Designing a minibinder for a putative restriction endonuclease domain

A leucine on one of the target's strands lies at the centre of this site, with strand and helix residues of the starting minibinder gathered around it. The target is a putative restriction endonuclease domain-containing protein from Pirellulales. All structures and outcomes here are computational estimates, and none has been measured.

Target sequence: MITASHLLTAEELFRMSEEETRWCELIEGEILLISPPGFAHAIVSQRVSLLLLEFVDHQQIGQVVIAKAGFLVGRDPDTVMAPDGAFVRQERIDAIGLTSAYFPEAPAMVFEVISPTDRFSEVGRKMRRWLKGGVELAWVIDPTARTITVYQALDNIHVLTDKDSLTGGSVLPGFECRVADLFAGL

Starting binder: QEKEVRVRSEGVTPEDYKQYIEMLEKAIIKRAPDDPEVVAEAKEVAEEAEGGPNLLELVTRLLSRLPSI

That leucine is the target's Leu33. Every substitution is in the binder, and each mutant is compared with the parent sequence, the best design up to that point.

What do E4M and V5H do in the binder's opening loop? The modelled interaction gets weaker. Glu4 forms a backbone hydrogen bond with target His6, which Met4 lacks. His5 keeps valine's contact with target Leu8 and adds Ile31, but binder Tyr17 slips off target Leu33. These losses may outweigh the gain.

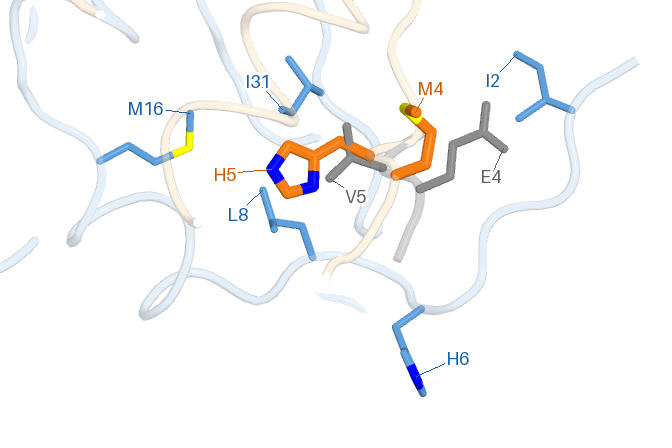
E4M and V5H near target His6, Leu8 and Ile31, with old side chains gray, new ones orange and target residues blue. Each close-up shows one of several predicted models, with close polar atoms joined by dashes; a bond that most other predictions lack is treated as absent in the text.

How about E4Q in that loop, with E10V in the binder's strand? The modelled interaction strengthens, and this mutant becomes the parent sequence. Gln4 keeps the backbone bond to target His6. Val10, like glutamate, lies against target Leu32 and Glu122, shedding both a repulsion from Glu122 and a salt bridge to Arg125. Valine suits strands, but either substitution could be responsible.

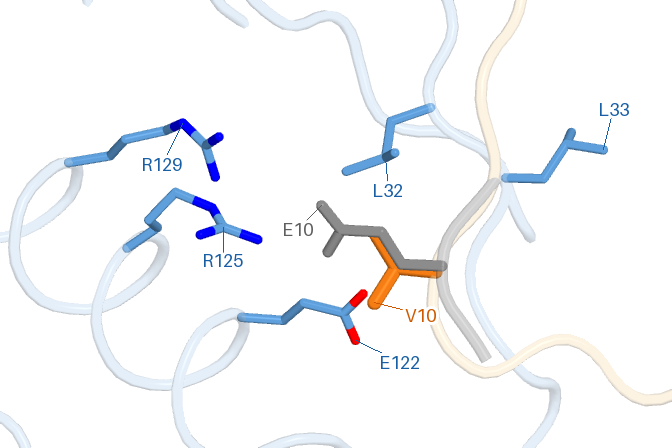
E10V beside target Leu32, Glu122 and Arg125.

What follows from P67V, in the third helix? The result is a stronger modelled interaction, and Val67 is carried forward. Proline makes no lasting contact, whereas valine rests against target Leu8. Covering that hydrophobic side chain probably helps, and removing proline may also steady the helix.

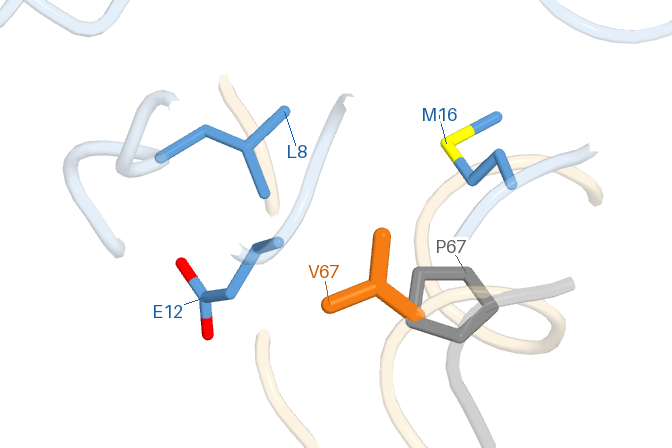
P67V near target Leu8, Glu12 and Met16.

Does V10E matter when paired with V12I in the following loop? The modelled interaction is essentially unchanged, so the parent sequence stays. Glu10 restores the attraction to target Arg125 and the repulsion from Glu122, which may cancel. Ile12 adds target Ser35 to valine's contacts with Leu33 and Ile34. This cautions against crediting Val10 alone for the earlier gain.

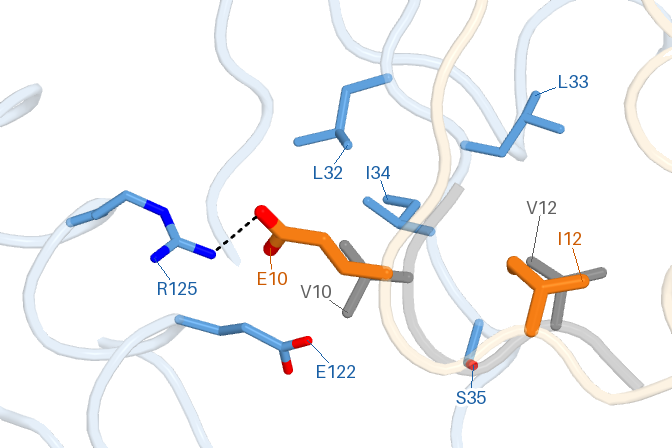
V10E and V12I with target Leu33, Ser35, Glu122 and Arg125.

What happens with E2Y and Q4M in the opening loop, R6K in the strand and R31I in the first helix? The modelled interaction becomes much weaker. Met4 and Lys6 preserve their predecessors' contacts, while Tyr2 loses a faint touch on target Thr3. Ile31 in the binder cannot make arginine's salt bridge to target Glu20. That is the clearest loss, though it need not be the cause.

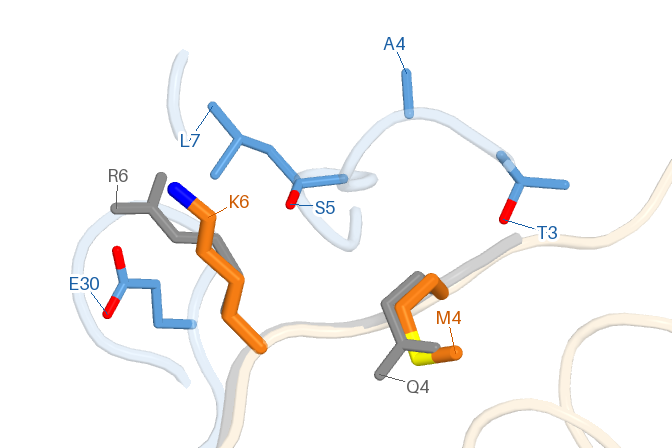
R6K and Q4M near target Ala4, Ser5 and Glu30.

And Q19M with R31K, both in the first helix? There is no real change in the modelled interaction, and neither is kept. Position 19 trades a brush with target Trp23 for contact with Pro36. Lys31 loses the salt bridge to target Glu20, and binder Tyr20 shifts its hydrogen bond from the backbone of target Glu20 to that of Ile34. Binder Asp16 gains a bond to target Ser35. The salt bridge therefore seems replaceable.

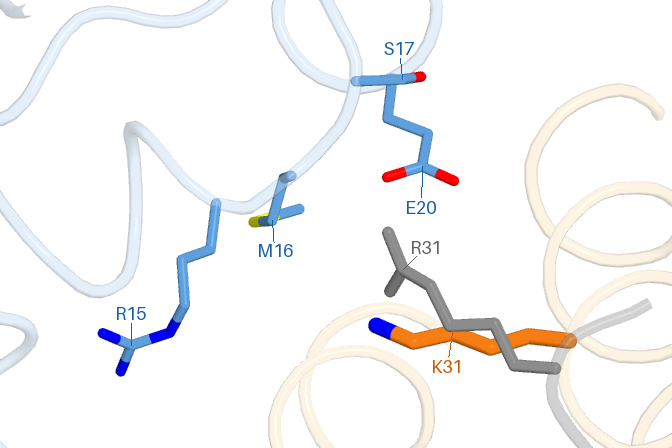
R31K near target Met16 and Glu20.

What does L66P do in the third helix? It weakens the modelled interaction sharply. Leucine lies against target Glu20, while proline has no stable partner. Binder Val5 gains contact with target Leu8, but binder Arg8, Ser9 and Met23 lose their packing against target Leu32, Leu33 and Glu20, respectively. Proline lacks the amide hydrogen a helix needs, so a distortion may spread across the interface.

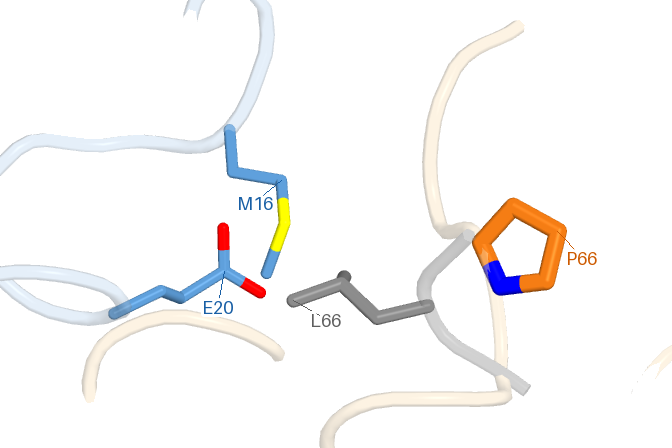
L66P beside target Met16 and Glu20.

How does a mutant fare with R8G in the strand, Y20W and R31N in the first helix, and V59P in the third? Its modelled interaction is far weaker. No reliable placement emerges, so the new contacts are unknown. In the parent sequence, Arg8 pairs with the backbone of target Ile31 and Leu33, Tyr20 and, lightly, Val59 touch target Leu33, and Arg31 meets target Glu20. Flexible glycine in a strand and proline in a helix are plausible culprits.

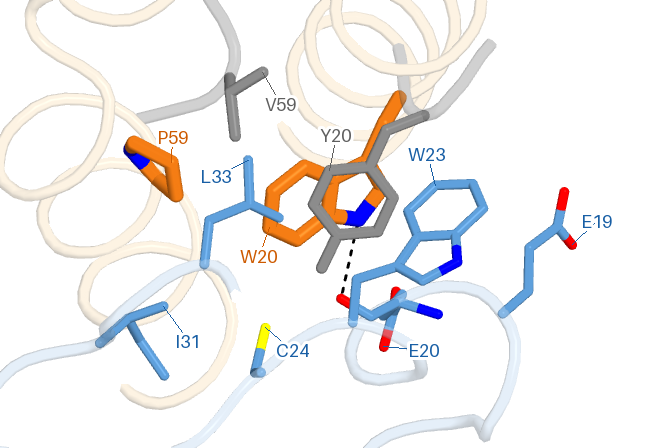
Y20W and V59P near target Trp23, Ile31 and Leu33.

What comes of R6K in the strand with the helix substitutions D16P, Y20R and L63M? The modelled interaction weakens greatly. Lys6 gains a salt bridge to target Glu30, and Met63 keeps leucine's contact with target Ile31. However, Pro16 and Arg20 both lose target Trp23, and binder Val12 leaves target Leu33. Arg20 adds a bond to the backbone of target Arg22, but its charge replaces an aromatic ring beside Leu33. Poorer hydrophobic packing may explain the drop.

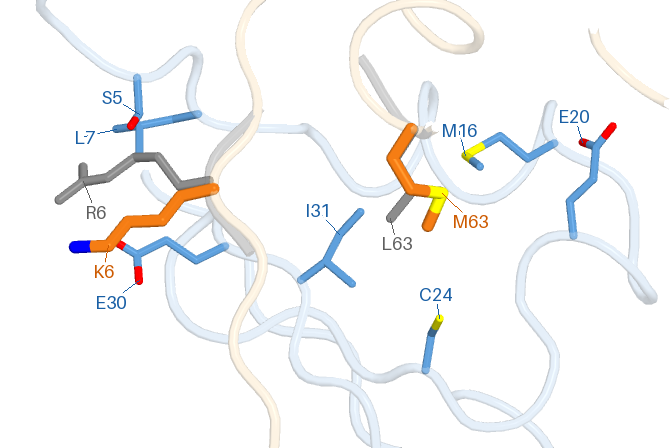
R6K and L63M near target Ser5, Glu30 and Ile31.

Suppose G11L and V12L go into the loop after the strand, and D16N and M23Y into the first helix? A far weaker modelled interaction results. The binder cannot be placed with confidence. Previously, Gly11 made a backbone bond to target Ser35, Val12 touched Leu33 and Ile34, Asp16 touched Trp23 and Pro36, and Met23 touched Glu19 and Glu20. Bulkier side chains may crowd this surface, or the turn may need glycine.

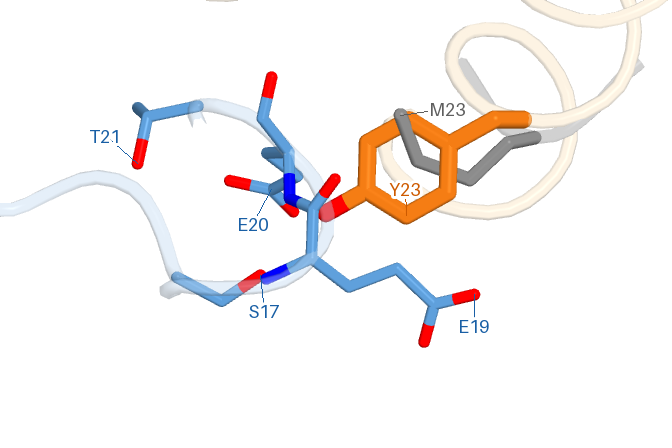
M23Y, laid onto the parent sequence's pose, near target Glu19 and Glu20.

What about S9A in the strand, with D16E, Y17L and A27S in the first helix? The modelled interaction gets stronger, and all four enter the parent sequence. Glu16 leaves target Trp23, stays on Pro36 and hydrogen-bonds to Ser35. Ser27 adds a hydrogen bond to alanine's contact with target Glu20. Ala9 touches target Leu33 more lightly than serine, and Leu17 grazes it as tyrosine did. The new polar bonds are a likely explanation, though neither is tested alone.

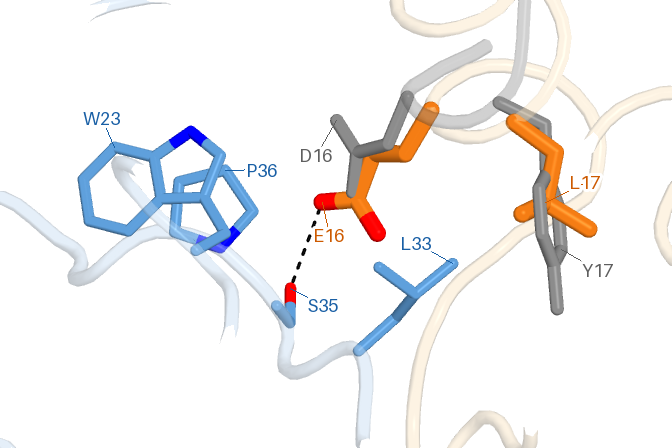
D16E and Y17L with target Trp23, Leu33, Ser35 and Pro36.

How do K3A and V5Y in the opening loop combine with A9I in the strand and Y20F in the first helix? The modelled interaction turns much weaker. Ala3 loses lysine's salt bridge to target Glu12, although Tyr5 hydrogen-bonds there and packs more fully than valine against His6, Leu7 and Leu8. Ile9 only grazes target Leu33. Phe20 gains target Trp23 but lacks the hydroxyl that can bond to the target's Glu20 backbone. These mixed changes do not clearly explain so large a drop.

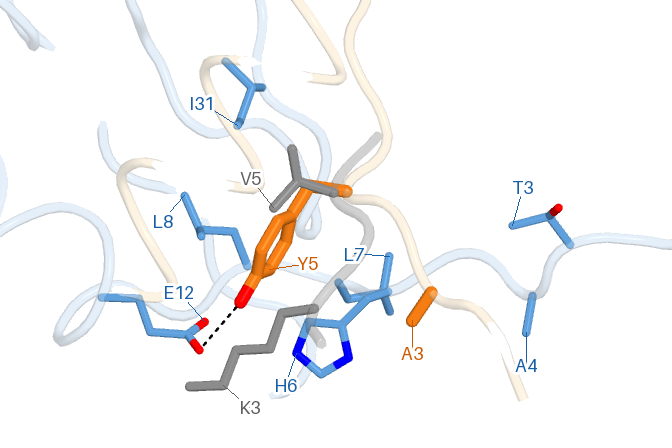
V5Y and K3A near target His6, Leu8 and Glu12.

What is the effect of R8Y and V10I in the strand, with R31K and L63E in the helices? Here the modelled interaction is far weaker. With no trustworthy complex, only the old contacts can guide us. Arg8 and Val10 pair with the target's strand, and Leu63 covers target Ile31, where glutamate could mean burying a charge. Lys31 was tolerated earlier, making it a less likely cause.

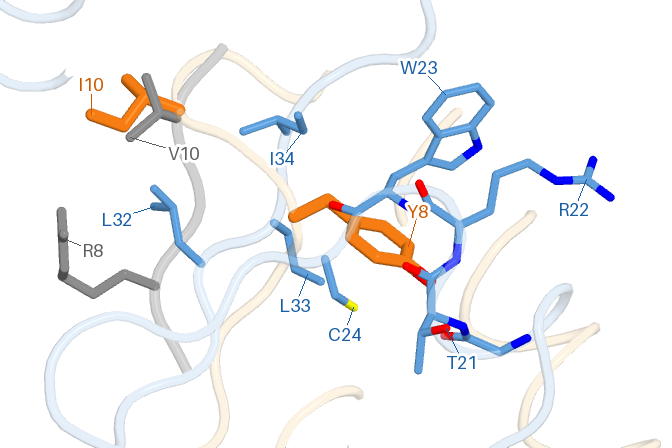
R8Y and V10I, laid onto the parent sequence's pose, near target Trp23, Leu32 and Leu33.

Do E2D in the opening loop and L17F in the first helix make a difference? The modelled interaction holds steady, and neither is adopted. Old and new side chains alike merely skim the target, at Thr3 for position 2 and Leu33 for position 17. Such marginal contacts probably leave little to gain or lose.

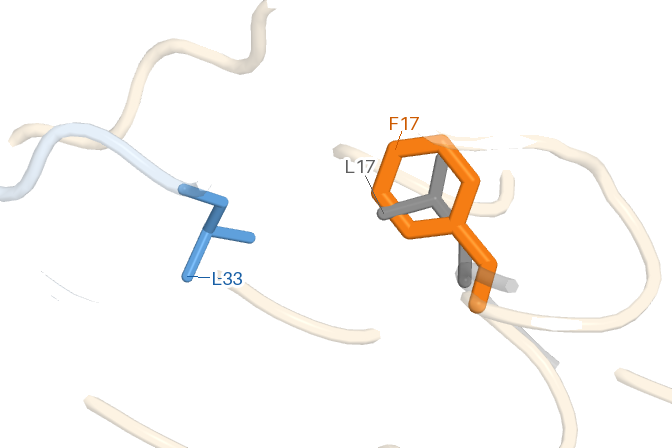
L17F beside target Leu33.

What of K3N in the opening loop and L66I in the third helix? The modelled interaction remains about as strong, so the parent sequence stands. Asn3 loses the salt bridge to target Glu12 and loosens its contact with His6. Ile66 keeps leucine's contact with target Glu20 and adds Met16. The effects may offset each other, or both may be small.

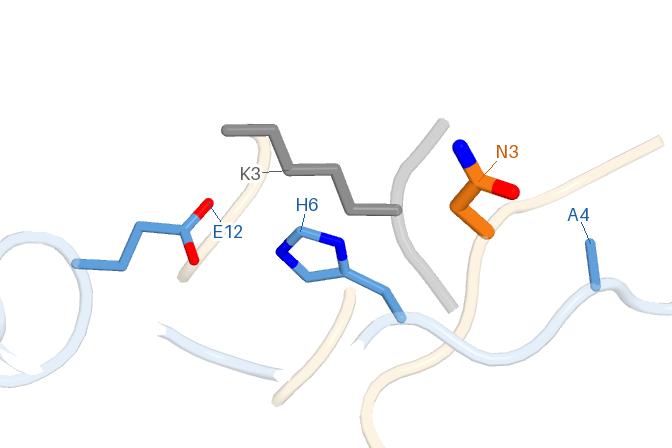
K3N near target Ala4, His6 and Glu12.

The best design overall carries E4Q, S9A, E10V, D16E, Y17L, A27S and P67V. Its modelled interaction is far stronger than the starting binder's, and its interface is predicted with confidence.

Final binder: QEKQVRVRAVGVTPEELKQYIEMLEKSIIKRAPDDPEVVAEAKEVAEEAEGGPNLLELVTRLLSRLVSI

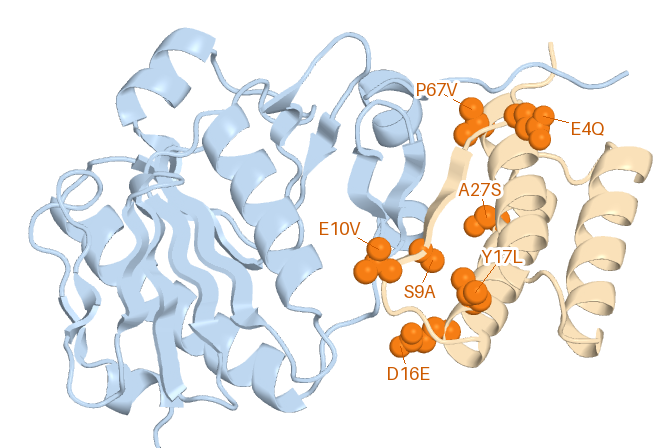
The final complex, with the target pale blue, the binder pale orange and the changed side chains as orange spheres.

The predictions favor a binder whose strand pairs with target Ile31 and Leu33 through the backbone at positions 6, 8 and 10, with Gln4 bonded to target His6. Around that pairing they favor hydrophobic cover: binder Val7, Val12 and Tyr20 on target Leu33, Leu63 on target Ile31, and Val67 on target Leu8. Position 66 appears to accept leucine or isoleucine. At the rim, the favored design offers hydrogen bonds from Glu16 to target Ser35, and from Tyr20 and Ser27 to target Glu20. The salt bridges at binder positions 3 and 31 seem negotiable.

The predictions argue most directly against proline at position 66. On evidence from combined substitutions only, they also discourage other helix prolines, replacing Arg8, Gly11 or Tyr20, and putting a charge at position 63.